Fitting a minibinder to an ArsR-type helix-turn-helix protein

How does a small protein cover an oily surface that has charges scattered around it? That was the problem posed by our target, an HTH arsR-type domain-containing protein, whose largely helical site mixed leucines, valine and phenylalanines with lysine, arginines and glutamate.

The target had this sequence: MASSPPTPPPSDPSGQYSFEGIDRVLHEKARLGILTSLLAHRDGLVFGTLRDLCTLTDGNLSRHLTTLQEAGLVEIWKGYKGRRPQTLVRLTTDGRKRFLEYLNLLESIVASALSVATPEQKAEPTPKERVGWSPA

The starting minibinder, 83 residues long, had this one: SRRERMLRIFRRFLRLLKRYVERYDDDDDDDDIDDEFPEIVFFAAFAYLEFDGGDVDEIRPLLNEDPAEGLALAFMKFVDFIQ

The predicted pose of the binder on its target:
């Protein structure tokens, strides 16, 4: 008898814990470091410089760049400086767009958390409380 | 509370960074200044508020004139904070 998976609980409509939709390619420390380095260096960075800025090994950087390239977030160019091969990495237009969407999601999460934390929430029952005007 | 204050600082940081990213597409690459100065100041303010009186090692990337490292550090602190 195969077991059935349980039904997931419904999402929280207030959005306080709404990490669903987070871009998991961007939501990783090393990849955030790579993308912010490229954002600050618009013409791109060669592999060695990027490795040193992000304090990564060659293998770690290469693996993260492959992930970012496959997601369309960076472009990778091969070239030469004299006779030395060089690898240049640049942020794509789609990478900047998706980074902006990631920031928008984070801001919405923070805004939701601030709404719940506001102590004015306890103001009771009067549905239309304003500057204290009373018809009377 | 301290958590509410930190959330407000993070929200302001996100808004400033979103504006920087949006301006990025319109700007030609004329500004080495964008890489070095405004983001260092922004990160220093954020780091001091989050760490309450100065873990010098936490602000070292900002002082090393490496805005990309400082930005990444600020992001990871905020992400850890909101989890």
């Amino acid at each position: 008898m195969a077991s059935s998976p349980p039904t997931p609980p419904p999402s929280d409509p207030s959005g306080q814990y709404s990490f669903e939709g987070i871009d998991r390619v961007l939501h990783e420390k090393a990849r955030l470091g790579i993308l912010t380095s490229l954002l600050a260096h618009r013409d791109g960075l060669v592999f060695g410089t990027l490795r040193d800025l992000c304090t990564l090994t060659d293998g770690n950087l290469s693996r993260h760049l492959t992930t970012l390239q496959e997601a369309g977030l960076v472009e990778i160019w091969k070239g030469y400086k004299g006779r030395r091969p060089q690898t240049l990495v640049r942020l794509t237009t789609d990478g900047r767009k998706r980074f902006l969407e990631y920031l928008n999601l984070l801001e919405s999460i923070v805004a939701s958390a601030l709404s719940v934390a506001t102590p004015e929430q306890k103001a009771e029952p009067t549905p239309k409380e304003r500057v204290g005007w009373s018809p009377a | 509370s301290r958590r509410e204050r930190m959330l407000r600082i993070f929200r302001r940081f996100l808004r400033l960074l979103k504006r920087y990213v949006e301006r990025y597409d319109d700007d030609d690459d004329d500004d080495d200044i964008d890489d070095e100065f405004p983001e260092i100041v922004f990160f220093a303010a954020f780091a001091y508020l989050e760490f309450d009186g100065g873990d010098v090692d936490e602000i070292r990337p900002l002082l090393n004139e490496d805005p990309a490292e400082g930005l990444a550090l600020a992001f990871m602190k905020f992400v850890d904070f909101i989890q």

Every structure and binding effect here was computed, and none was measured. The binder met the target mainly through its first and fourth helices, and each mutant was built on the best design so far and compared with it.

We begin with p.Tyr24Asp + p.Phe75Gln. In the binder's first helix, Tyr24 lay against target Leu39, Arg42 and Arg96, with a backbone hydrogen bond to Arg42. In the fourth, Phe75 nestled among target Leu32, Thr36, Phe99, Leu103 and Leu106. This mutant was predicted to bind far less tightly than the starting design and was dropped. It could not be placed reliably on the target, probably because polar groups made poor replacements for rings in such oily surroundings, though either substitution could have been responsible.

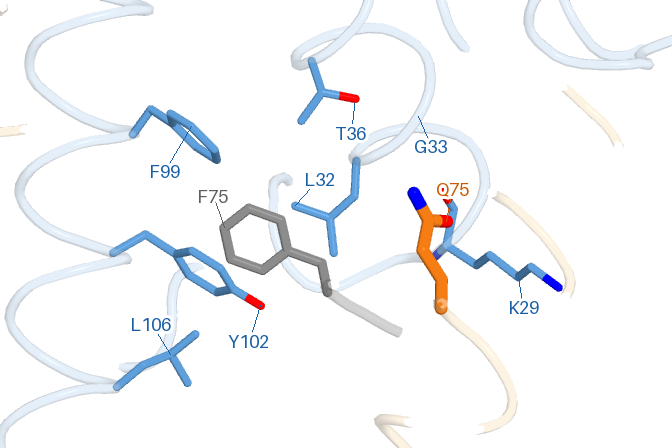
The p.Phe75Gln substitution is overlaid on the earlier pose, with the old side chain gray, the new one orange, and target residues including Leu32, Thr36, Phe99 and Leu106 blue. Only one of the repeated predictions is pictured each time, with dashes for its possible hydrogen bonds; the text follows the consensus of the predictions, so the two can differ.

Next came p.Leu7Met + p.Asp27Tyr. Binder Leu7, in the first helix, touched target Val110, Ala113 and Leu114, while the binder's loop residue Asp27 grazed target Arg42. Swapped in, the pair left modelled binding about the same and was not kept. Met7 held on to Val110 and Leu114 but not Ala113, and Tyr27 still only grazed Arg42. One flexible hydrophobic side chain apparently stood in for another.

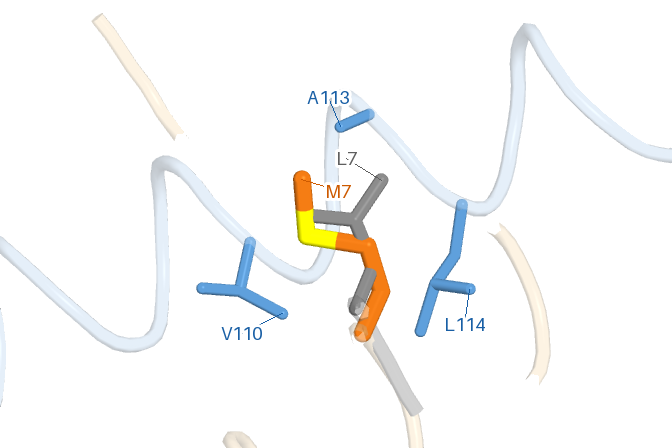
The p.Leu7Met substitution is shown with target Val110, Ala113 and Leu114.

In p.Asp25Met + p.Asp28Trp, the binder gave up Asp25, a first-helix residue salt-bridged to target Arg96, and Asp28, a loop residue with no lasting contact. The computed outcome was no real change in binding, so the starting design stayed. Met25 rested on target Arg96, Lys97 and Leu100, while Trp28 found no partner. New packing may have offset the lost charge pair.

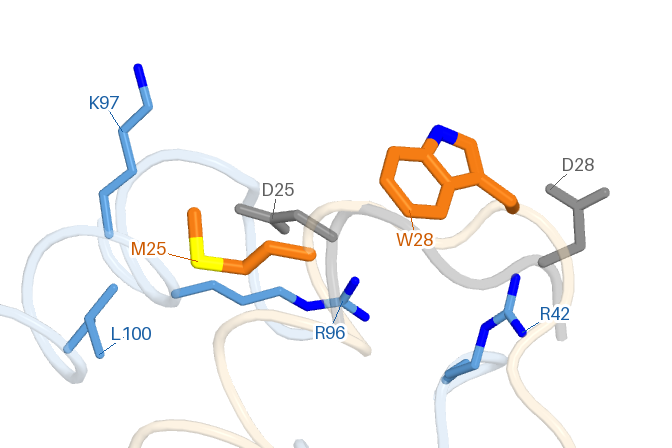
The p.Asp25Met + p.Asp28Trp pair is shown with target Arg42, Arg96, Lys97 and Leu100.

Now consider two charge reversals, p.Glu4Arg + p.Glu69Lys. Glu4, in the binder's first helix, brushed target Leu114, Ala117 and Thr118, and Glu69, in the fourth, brushed target Leu53. With these swapped in, the design ended up a stronger predicted binder, and both were carried forward. Arg4 remained peripheral, but Lys69 settled onto Leu53, and binder Val79 gained target Leu32. Lysine's long hydrocarbon stem may have helped, as might the shift in overall charge, but neither substitution was tested alone.

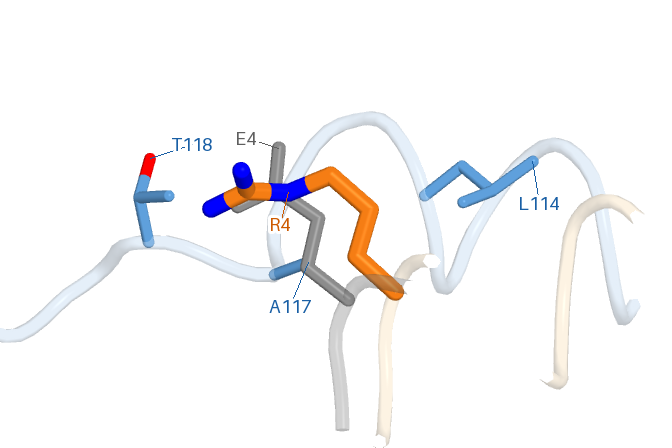
The p.Glu4Arg substitution is shown with target Leu114, Ala117 and Thr118.

Then came p.Phe37Trp + p.Leu71Glu. Binder Phe37, in the second helix, sat against target Ala40, and Leu71, in the fourth, had its contact at target Thr36. This mutant was expected to bind much less tightly than the best design so far and was discarded. Trp37 still reached Ala40, whereas Glu71 hardly met Thr36. A carboxylate is costly to shield from water, which could explain the loss, although the larger ring may also have contributed.

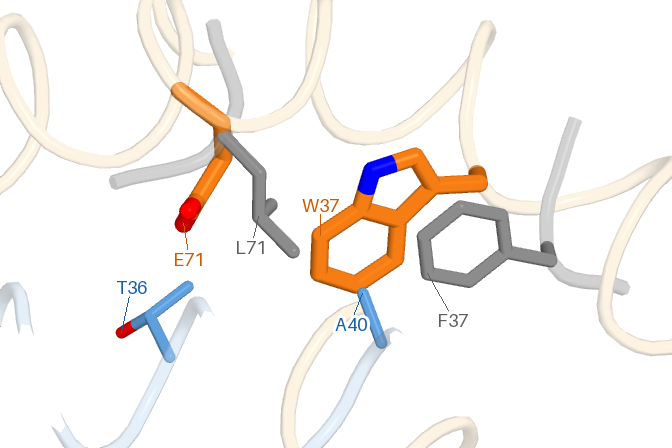
The p.Phe37Trp + p.Leu71Glu pair is shown with target Thr36 and Ala40.

The mutant p.Leu14Lys + p.Phe37Ser replaced that same neighbour of target Ala40, along with binder Leu14, which lay midway along the first helix against target Leu106 and Glu107. Together the substitutions severely impaired predicted binding and were rejected. No dependable bound arrangement emerged. Lysine might have paired with Glu107, but the loss of two hydrophobic side chains presumably outweighed any such attraction.

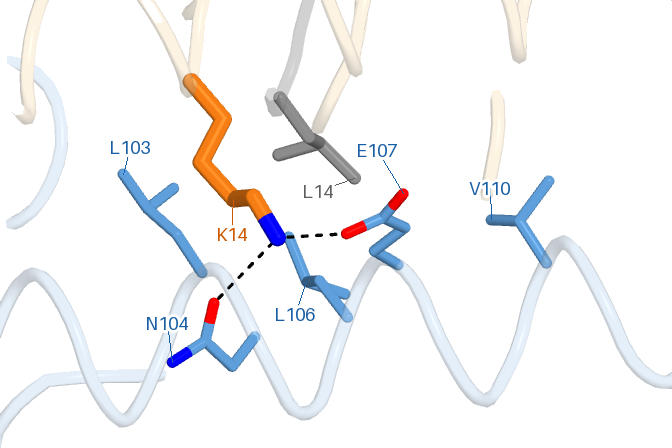
The p.Leu14Lys substitution is shown with target Leu103, Leu106, Glu107 and Val110.

Back on the fourth helix, we have p.Phe75Met + p.Met76Val. Binder Phe75 was then contacting target Leu32, Phe99, Leu103 and Leu106, and binder Met76 touched target Lys29 and Gly33. The outcome was a predicted gain in binding, and this became the best design so far. Met75 retained only Leu32 and Val76 only Lys29, while binder Gln83 picked up target His27. The thinner contacts did not explain the gain. Perhaps smaller, still nonpolar side chains let the helix sit more comfortably.

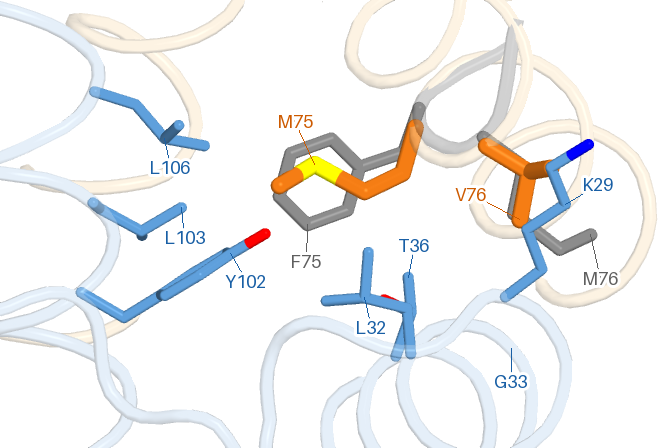
The p.Phe75Met + p.Met76Val pair is shown with target residues including Lys29, Leu32, Gly33 and Leu106.

The single substitution p.Leu14Tyr revisited the binder leucine facing target Leu106 and Glu107. With tyrosine there, the design came out a far weaker binder in the prediction, and leucine stayed. Tyr14 touched target Leu103 and Glu107 but lost Leu106, and a salt bridge from binder Arg11 to Glu107 did not compensate. Alongside the lysine mutant, this suggested a space suited to a nonpolar side chain of leucine's size.

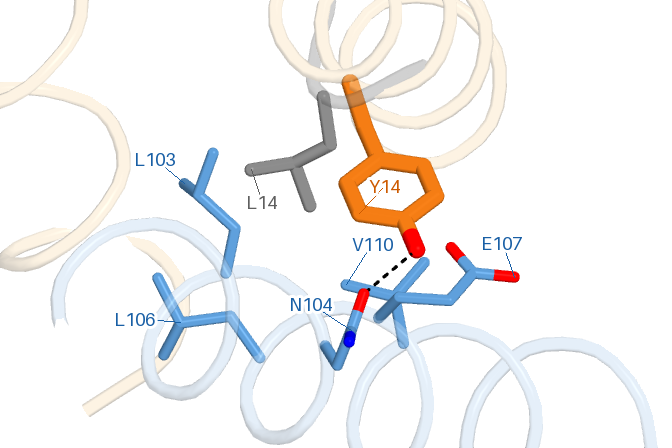
The p.Leu14Tyr substitution is shown with target Leu103, Leu106, Glu107 and Val110.

Also on the first helix was p.Leu7Ile + p.Leu17Trp. Binder Leu7 covered target Val110, Ala113 and Leu114, and binder Leu17 met target Leu103. This mutant was computed to bind far less tightly and was set aside. Ile7 lost Ala113, while Trp17 added target Thr36 and Leu39. Touching more need not mean fitting better: the indole may have crowded the interface, or the beta-branched isoleucine may have suited the helix poorly.

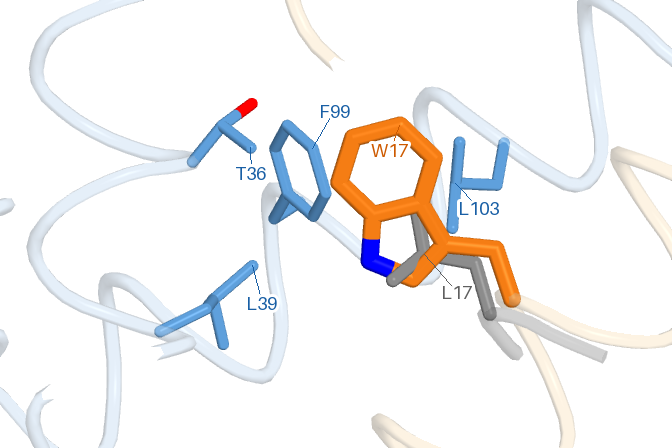
The p.Leu17Trp substitution is shown with target Thr36, Leu39, Phe99 and Leu103.

One turn along, p.Val21Phe replaced a binder valine resting on target Leu39 and Leu100. The substitution did not appreciably alter predicted binding, so valine remained. Phe21 kept both partners and reached target Arg96, but neighbouring binder Glu22 lost Leu100, among other shifts. There seemed to be room for a ring, with no net reward.

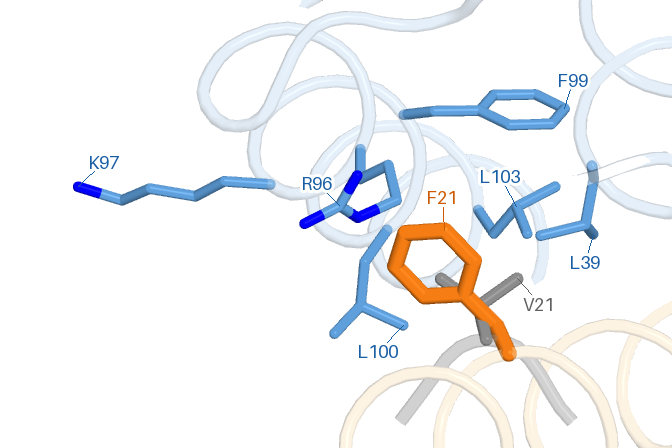
The p.Val21Phe substitution is shown with target residues including Leu39, Arg96 and Leu100.

With p.Asp55Ser, we move to a binder loop residue that had no persistent contact with the target. The modelled outcome was essentially unchanged binding, and the substitution was not retained. Ser55 made no lasting contact either, so this position probably lay too far from the interface to matter much.

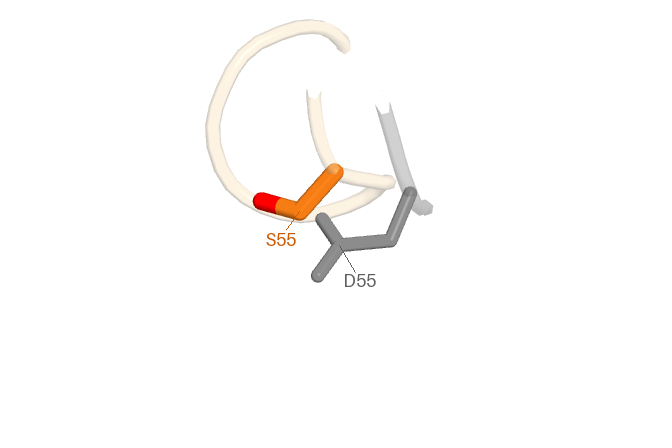
The p.Asp55Ser substitution is shown with no target residue near enough to draw.

Now take p.Tyr20Gln. Tyr20, in the binder's first helix, leaned on target Leu39 and hydrogen-bonded to its backbone. With glutamine swapped in, the design was predicted to be a stronger binder, and it became the best design so far. Gln20 kept the packing without the hydrogen bond. Elsewhere binder Met75 gained target Thr36 while several other contacts lapsed. The gain belonged to this substitution alone, but the contacts offered no clear reason for it.

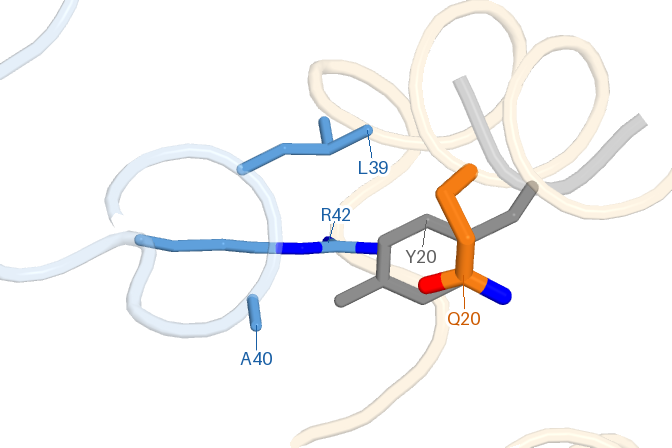
The p.Tyr20Gln substitution is shown with target Leu39, Ala40 and Arg42.

The pair p.Glu22Asp + p.Ala72Pro involved both main helices. Binder Glu22, in the first, touched target Leu100, and Ala72, in the fourth, faced target Gly33. This mutant was predicted to bind less tightly and was dropped. The shorter Asp22 no longer held Leu100, while Pro72 still met Gly33. Lost reach could have mattered, as could proline, which lacks the amide hydrogen that a helix uses for its backbone bonding.

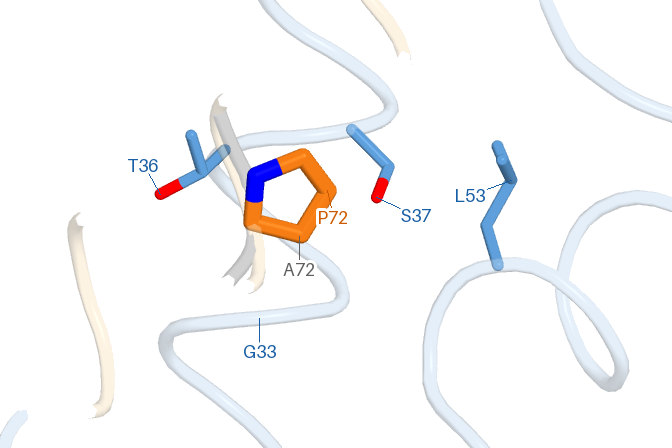
The p.Ala72Pro substitution is shown with target Gly33, Thr36, Ser37 and Leu53.

In p.Asp66Asn + p.Ala72Pro, the alanine opposite target Gly33 changed along with binder Asp66, a loop residue that hydrogen-bonded to target His41 and lay against target Leu53. Introduced into the best design so far, the pair impaired computed binding and was not kept. Asn66 lost the hydrogen bond and only skimmed Leu53, while Pro72 stayed on Gly33. A loosened loop and a strained helix were both plausible causes.

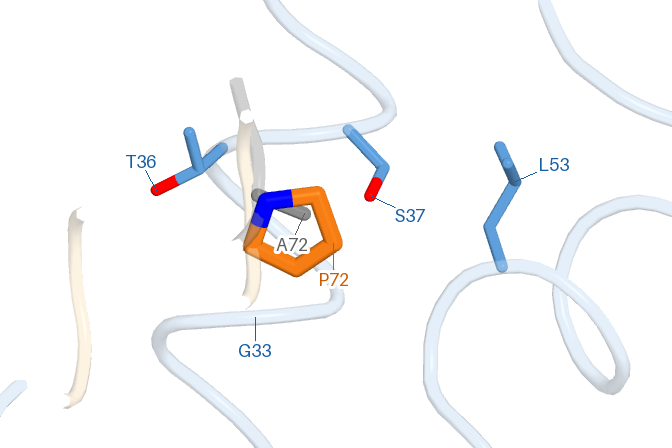
This mutant's p.Ala72Pro substitution is shown beside target Gly33, Thr36, Ser37 and Leu53.

The mutant p.Ala72Pro + p.Ile82Leu changed that alanine together with binder Ile82, which lightly touched target Phe19, Leu106 and Val110 from the end of the fourth helix. The outcome was a loss of predicted binding, and neither substitution went forward. Leu82 made firmer contact, with target Phe19, Ile109 and Val110, and Pro72 kept target Gly33, but binder Asp66 lost its bond to target His41. Proline was now the common suspect in three weaker mutants, although it was never tested alone.

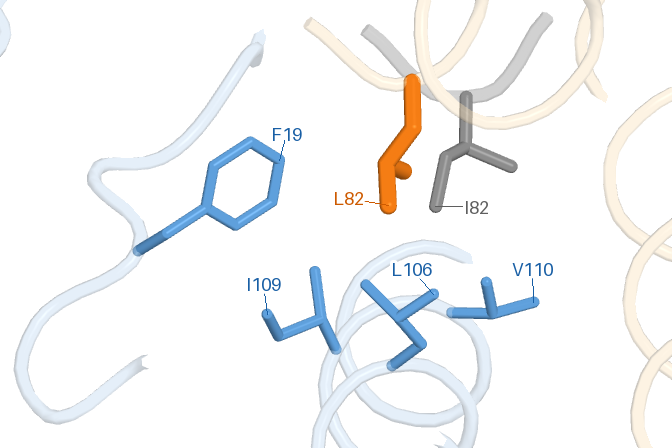
The p.Ile82Leu substitution is shown with target Phe19, Leu106, Ile109 and Val110.

In p.Glu22Asp + p.Leu71Met, the binder residues replaced were Glu22, lying on target Leu100, and Leu71, by then just brushing target Thr36 and Ala40. With both swapped in, the design ended up a weaker binder in the model, and the pair was discarded. Met71 packed more closely against Thr36 and Ala40, while Asp22 scarcely reached Leu100. Aspartate, shorter and less comfortable in a helix than glutamate, was a likely contributor, but methionine could not be cleared.

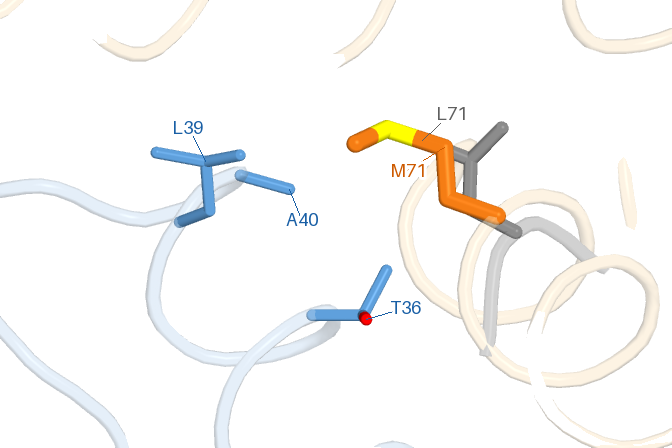
The p.Leu71Met substitution is shown with target Thr36, Leu39 and Ala40.

The best design overall therefore carried p.Glu4Arg + p.Tyr20Gln + p.Glu69Lys + p.Phe75Met + p.Met76Val. It was predicted to bind far better than the start, with a confidently modelled interface.

Its sequence was: SRRRRMLRIFRRFLRLLKRQVERYDDDDDDDDIDDEFPEIVFFAAFAYLEFDGGDVDEIRPLLNEDPAKGLALAMVKFVDFIQ

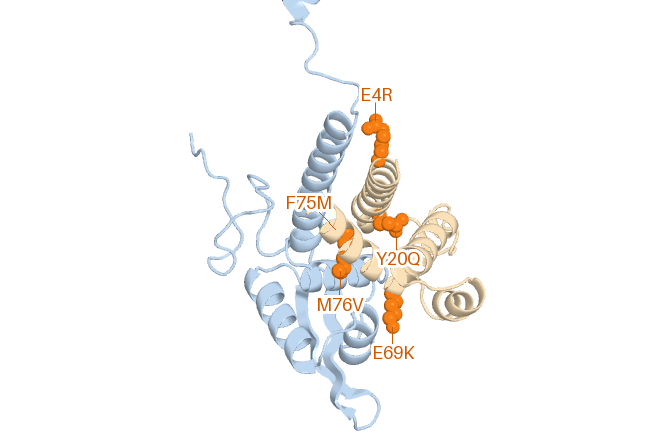
The whole final complex is shown with the target pale blue, the binder pale orange, and side chains that differ from the start as orange spheres.

So what did this target want from a binder? The predictions favored a hydrophobic stripe on the binder's first helix, with Leu7, Phe10, Leu14, Leu17 and Val21 covering target Leu114, Val110, Leu106, Leu103 and Leu39. Position 14 did best with leucine, whereas position 7 tolerated methionine and position 21 phenylalanine. Beside the stripe, binder Arg15 and Lys18 paired with target Glu107, and binder Tyr24 lay against target Leu39, Arg42 and Arg96. Glutamine was preferred to tyrosine at position 20, while the salt bridge from binder Asp25 appeared replaceable.

Around the fourth helix, the predictions favored moderately sized nonpolar residues, Met75 and Val76, against target Leu32 and Lys29, and a small Ala72 opposite target Gly33. Binder Lys69, which arrived together with Arg4, rested on target Leu53, and binder Asp66 bonded to target His41. The predictions disfavored tyrosine at binder position 14 and, on the less certain evidence of paired substitutions, charged or polar replacements at 14, 24, 37, 71 and 75, tryptophan at 17, aspartate at 22 and proline at 72.